Designing a nanobody against Hfq

The target is the RNA-binding protein Hfq from unclassified Acidobacteriota: MNEARPKNPNERPAEAVQDDFLNRLRREQTPVTVLLTDGSRLAGRVKSFDRFSILLESQGQEQLLFKHAIASIAPSPTKAT

The starting nanobody is: QVQLQESGGGLVQAGGSLRLSCAASGSIYKISAAGWYRQAPGKQRELVAAIVFTDATHYANSVKGRFTISRDNAANTVYLQMNSLKPEDTAVYYCNVEDKRSPDYSEDYWGQGTQVTVSS

Predicted starting complex, target first:
Amino acid sequence: MNEARPKNPNERPAEAVQDDFLNRLRREQTPVTVLLTDGSRLAGRVKSFDRFSILLESQGQEQLLFKHAIASIAPSPTKAT
Amino acid sequence: QVQLQESGGGLVQAGGSLRLSCAASGSIYKISAAGWYRQAPGKQRELVAAIVFTDATHYANSVKGRFTISRDNAANTVYLQMNSLKPEDTAVYYCNVEDKRSPDYSEDYWGQGTQVTVSS
Repeated sequence: MNEARPKNPNERPAEAVQDDFLNRLRREQTPVTVLLTDGSRLAGRVKSFDRFSILLESQGQEQLLFKHAIASIAPSPTKAT
Repeated sequence: QVQLQESGGGLVQAGGSLRLSCAASGSIYKISAAGWYRQAPGKQRELVAAIVFTDATHYANSVKGRFTISRDNAANTVYLQMNSLKPEDTAVYYCNVEDKRSPDYSEDYWGQGTQVTVSS
């Protein structure tokens, strides 16, 4: 019948897509380094994202990256305080 | 709550065309991304086509040039135009819709699937 899935549509369902890592990077405007599958690297900040893509901003310029082209994304190394 | 209604599947001869529709109803706020997946018996589900919040699109290599994803956000509906169909396209096709409810929160919904069968 049902209920192997979210119990209540007004609550956060178990199937809800949640990406706490990307949300944190976006919300805090953390500088990130993106390693692309072709080996190149991009630096910037996550402006927005959806299930398949990330919008990266660097120096006022935006570029849309499809997640399938990304090998990794992580906070850029920072110096010790 | 949100429900996805897929339609447009069925039996078609090789070389033919079908148009799949996926209508979202209920408390949809804002569709940001959508995709079509397919799963043939004994195989893993694969992404066939995706459309993102900028309306950029992505296709699996096996369908590029033959399939076109599109959407009508006013109607909360996502489409997949499938041309030049091959027996290898036979599968159950699933619609996936991401509803972005706030900058920090989205929900992911799946349709029940619609069978596409391409006869030789």

The site centers on Hfq's R51 and F52 loop, flanked by strand residues including F49, D50, L55, L64 and F66. The binder's CDR2 covers the hydrophobic side chains, while its CDR3 meets R51 and a helix carrying N23, R26 and R27. Numbering is sequential along each chain, with no antibody scheme, and every mutation is in the binder. All structures and binding outcomes here are computed, not measured.

1. What does K100R do at a CDR3 lysine that only grazes Hfq's F49? Predicted binding is about the same, so the starting sequence remains the working design. The arginine hydrogen-bonds to the F49 backbone and binder D108 settles against target R51, to no clear benefit.

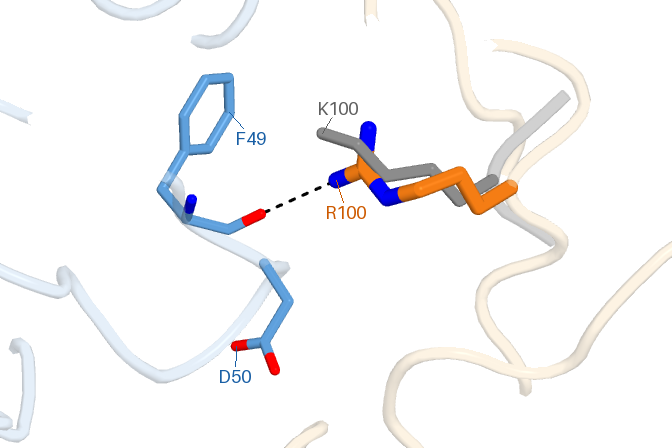
K100R near target F49 and D50, with the old binder laid onto the new pose, the old side chain gray, the new one orange and target residues blue. In every panel, a dashed line is a polar contact in that particular model; some don't hold up in repeat predictions, and the text doesn't count them.

2. How does A33Y fare, where a CDR1 alanine rests against target D50 and F52? The candidate is predicted to bind far more weakly and is dropped. It has no reliable modelled pose, but a tyrosine ring probably needs more room than this spot offers.

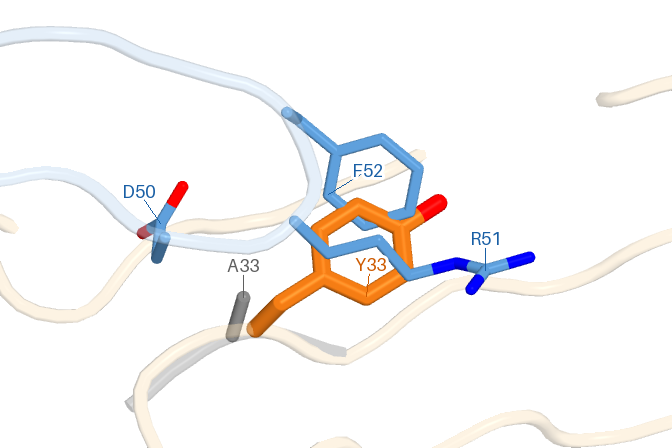
A33Y laid onto the earlier design's pose, beside target D50, R51 and F52.

3. What follows from V52I, enlarging a CDR2 valine nestled among target D50, F52, S53 and F66? Predicted binding is much weaker, and valine stays. The new contacts are uncertain, though the loss suggests little space for even one more carbon.

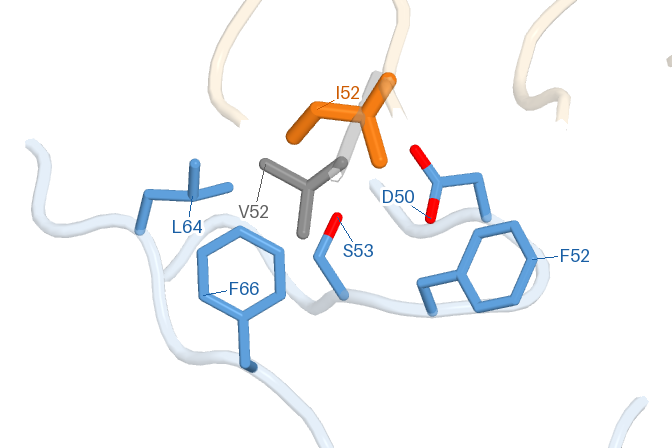
V52I among target D50, F52, S53, L64 and F66.

4. What about D104I, replacing a CDR3 aspartate that forms salt bridges with Hfq's R26 and R27 and hydrogen-bonds through its backbone to N23? The mutation is computed to be highly unfavorable and is discarded. No dependable pose emerges, plausibly because a hydrophobic side chain leaves the arginines without a charged partner.

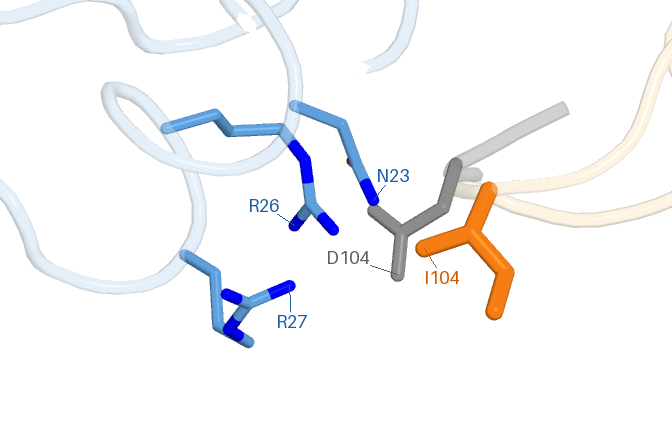
D104I beside target N23, R26 and R27.

5. What happens with A50P, at a CDR2 alanine lying against target F52? This candidate is predicted to bind more tightly and becomes the working design. Proline touches the same residue, so the contacts do not explain the gain; its ring may fit more snugly or stiffen the backbone.

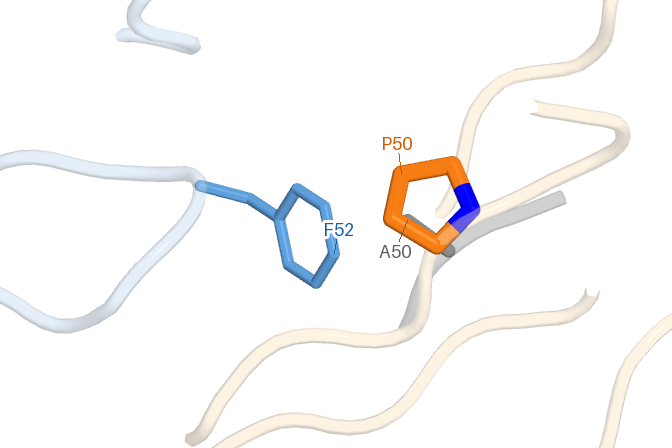
A50P next to target F52.

6. Does P103K matter, at a CDR3 proline that brushes target N23 and R26? Predicted binding is essentially unchanged, and proline is retained. The pose shifts, but lysine stays just as peripheral, which may be why its charge matters little.

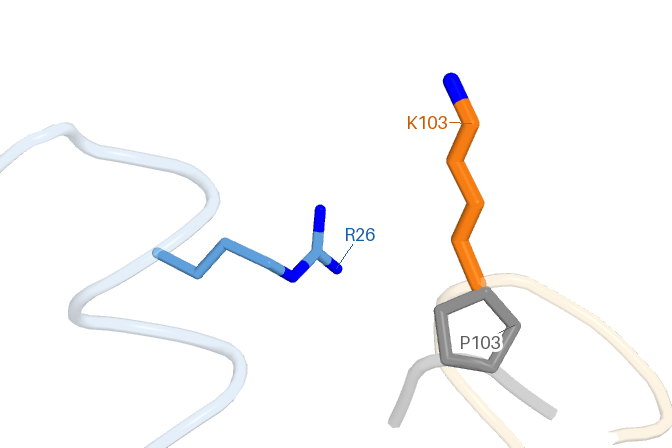
P103K near target R26.

7. How do E98H and D104Q fare together, when E98 lies against target D50 and R51 and hydrogen-bonds to R51's backbone, and D104 engages target N23, R26 and R27? The pair makes a far poorer predicted binder and is set aside. Its pose is unresolved. Losing acidic groups near arginines may be responsible, but neither mutation can be singled out.

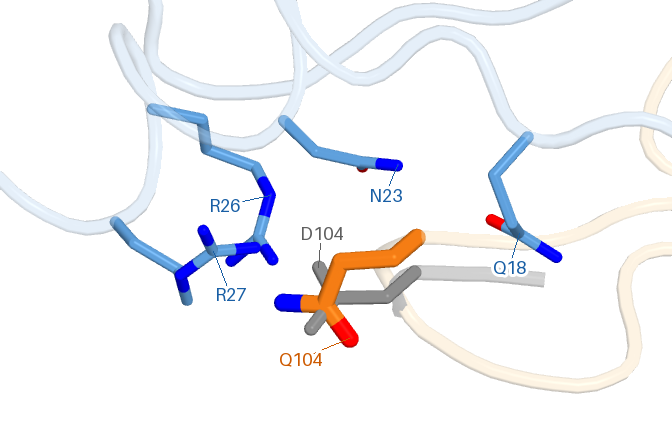
D104Q laid onto the earlier design's pose, with target Q18, N23, R26 and R27.

8. What comes of S106E, at a CDR3 serine in glancing contact with Hfq's E15 and A16? It is predicted to impair binding severely, so serine stays. There is no trustworthy pose to inspect, although repulsion from E15 or crowding by the longer side chain is possible.

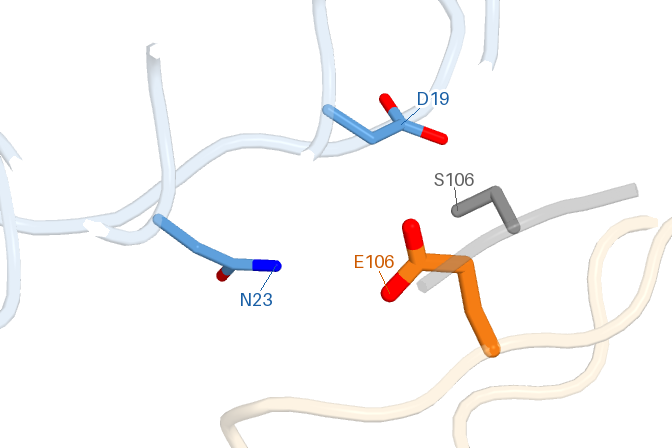
S106E near target D19 and N23.

9. What if S32T and S106T are combined, at serines that skim target D50 and target E15 and A16, respectively? The candidate is predicted to bind more weakly and is not kept. In a shifted pose, T32 still skims D50, T106 brushes target D19, and binder P103's backbone hydrogen-bonds to target R26. These contacts offer no clear cause for the loss.

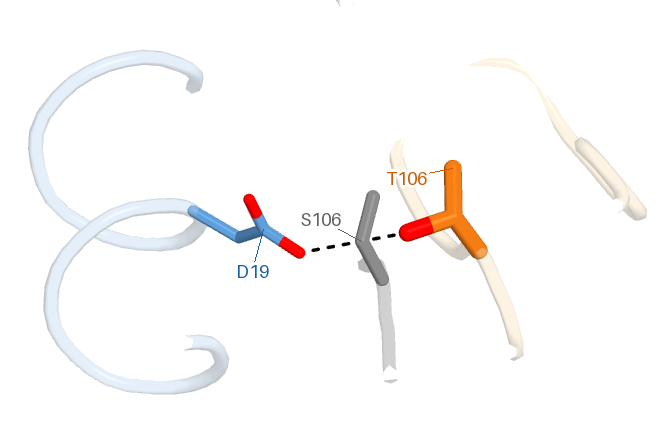
S106T beside target D19.

10. What is the effect of E98Q with D108Y, when E98 contacts target D50 and R51, and D108 lies against target E15 while forming a salt bridge with R51? Predicted binding is far weaker, and both are discarded. The binder cannot be placed reliably. Removing both acids around R51, or adding a bulky ring, could account for this.

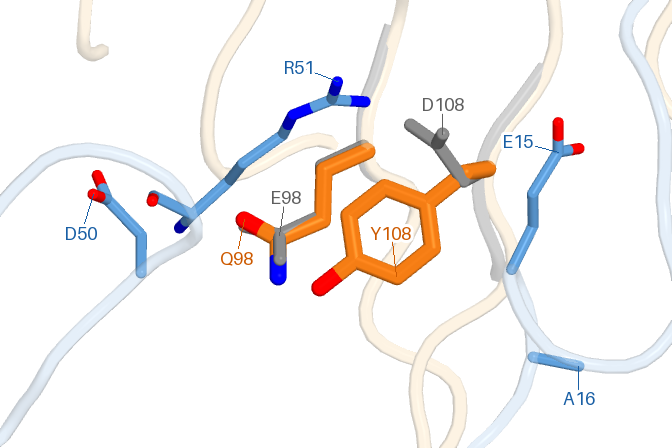
D108Y and E98Q laid onto the earlier design's pose, with target E15, A16, D50 and R51.

11. How does V52S pair with K100R, changing the valine among target D50, F52, S53 and F66 and the lysine near target F49? Together they are predicted to improve binding, and both join the working design. S52 keeps the F66 contact, R100 hydrogen-bonds to F49's backbone, and binder F53 now reaches target S48. K100R alone made little difference earlier, hinting that the smaller serine helps CDR2 settle, though V52S is not tested alone.

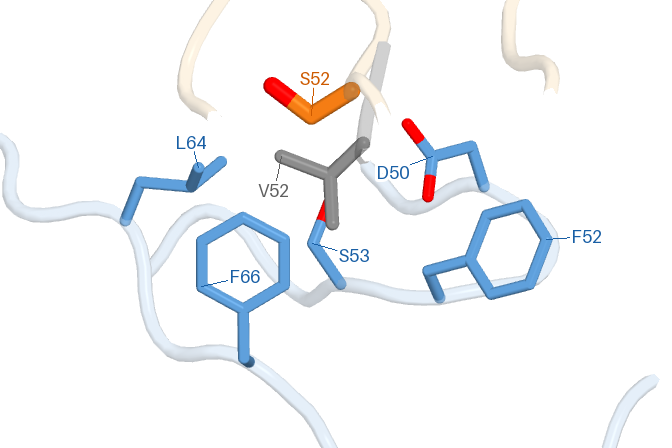
V52S among target D50, F52, S53, L64 and F66.

12. What do H58G and D104S do, where the CDR2 histidine touches target F66 and hydrogen-bonds to H68, and the aspartate pairs with target R26 and R27? The result is a poorer predicted binder, so neither is adopted. G58 scarcely reaches F66, and binder S52 loses its contact there. S104 hydrogen-bonds to R26 and keeps its backbone bond to target N23, but the salt bridges are gone. Lost packing and lost charge pairing may both contribute.

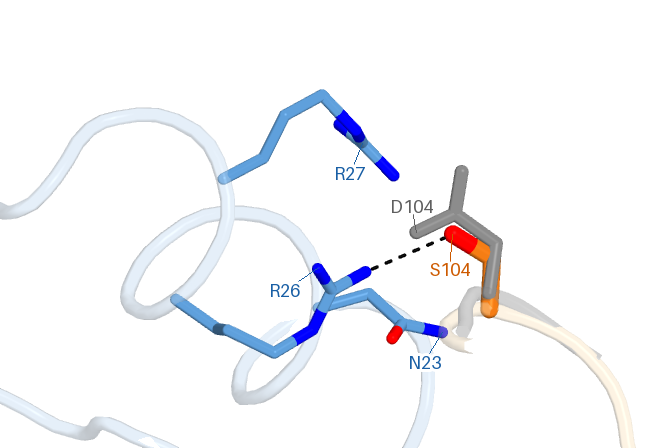
D104S beside target N23, R26 and R27.

13. What about D108L, at an aspartate that now forms salt bridges with Hfq's R12 and R51 and sits near the like-charged E15? Predicted binding is stronger, and leucine enters the working design. It nestles against target E15, V17 and R51, with a backbone-to-backbone hydrogen bond to E15. Binder S106 makes a similar bond to V17, and binder Y105 and Y109 meet target A16 and A14, respectively, while binder N96 loses its packing against R51. Trading repulsion for nonpolar contact probably lets CDR3 lie along this target strand.

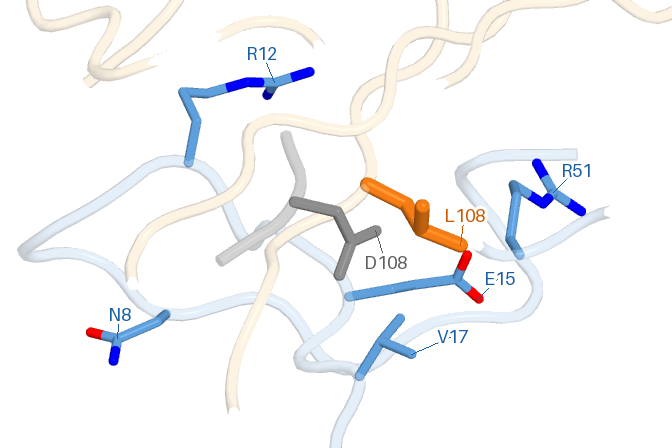
D108L with target N8, R12, E15, V17 and R51.

14. How do G35I and F53A fare, when the CDR1 glycine hardly touches target F52, and the CDR2 phenylalanine spans target S48, F49, D50, L55 and L64? The combination is computed to be very unfavorable and is dropped. No credible pose results. Added bulk at 35 or the missing ring at 53 could be responsible.

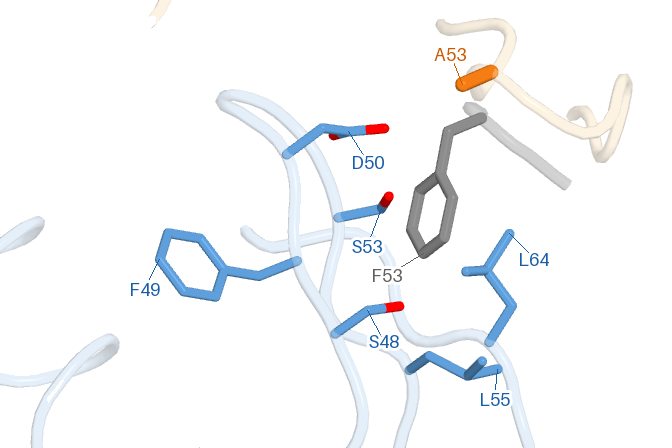
F53A with target S48, F49, D50, S53, L55 and L64.

15. What does E98D do, shortening the glutamate that contacts target D50 and R51 and hydrogen-bonds to R51's backbone? It is predicted to impair binding, so glutamate stays. Aspartate gains a salt bridge with R51, and binder R100 regains its bond to target F49's backbone, but the D50 contact and the bond to R51's backbone disappear. Reach appears to matter here beyond charge alone.

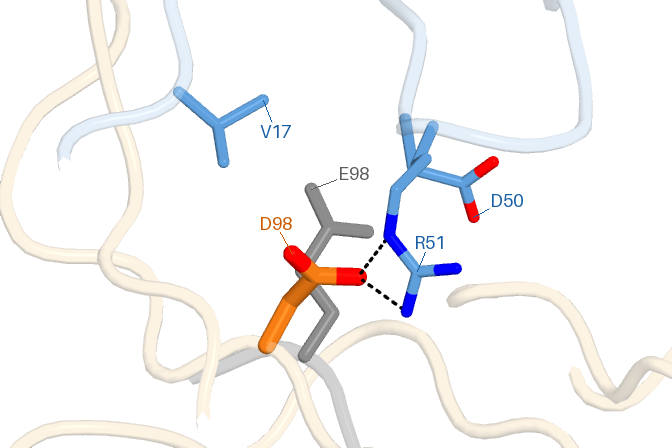
E98D near target V17, D50 and R51.

16. What does G35I do alone, at the glycine bordering target F52? The candidate is predicted to bind much more weakly and is rejected. Its pose is uncertain, but crowding is a likely cause. G35I could therefore explain candidate 14 by itself, leaving the cost of F53A unknown.

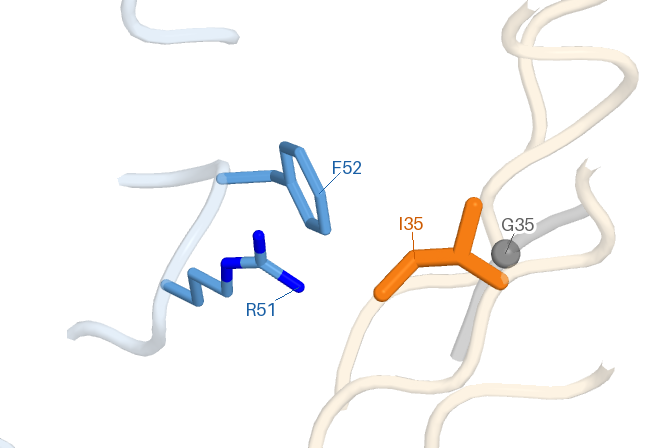
G35I beside target R51 and F52.

The best design overall is candidate 13, which carries A50P, V52S, K100R and D108L. It has a confidently modelled interface and is predicted to bind far more tightly than the start.

Its sequence is: QVQLQESGGGLVQAGGSLRLSCAASGSIYKISAAGWYRQAPGKQRELVAPISFTDATHYANSVKGRFTISRDNAANTVYLQMNSLKPEDTAVYYCNVEDRRSPDYSELYWGQGTQVTVSS

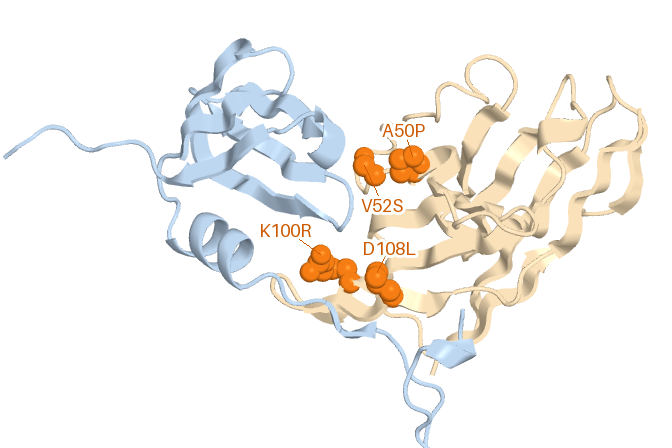
The whole final complex, with Hfq pale blue, the binder pale orange and side chains that differ from the start as orange spheres.

Against Hfq's hydrophobic patch, the predictions favor compact binder residues: A33, G35 and P50 around target F52, and S52, adopted alongside R100, against target L64 and F66. The binder's aromatic F53 and H58 cover the surface from target F49 to H68, although their individual contributions are not isolated.

In CDR3, the predictions favor an acid at 104 for target R26 and R27, a full-length glutamate at 98 to reach target R51's backbone, and a nonpolar leucine at 108, where the loop pairs with the target's E15 to V17 strand. They argue against added bulk at binder positions 33, 35 and 52, glutamate at 106, and removing the charge at 104.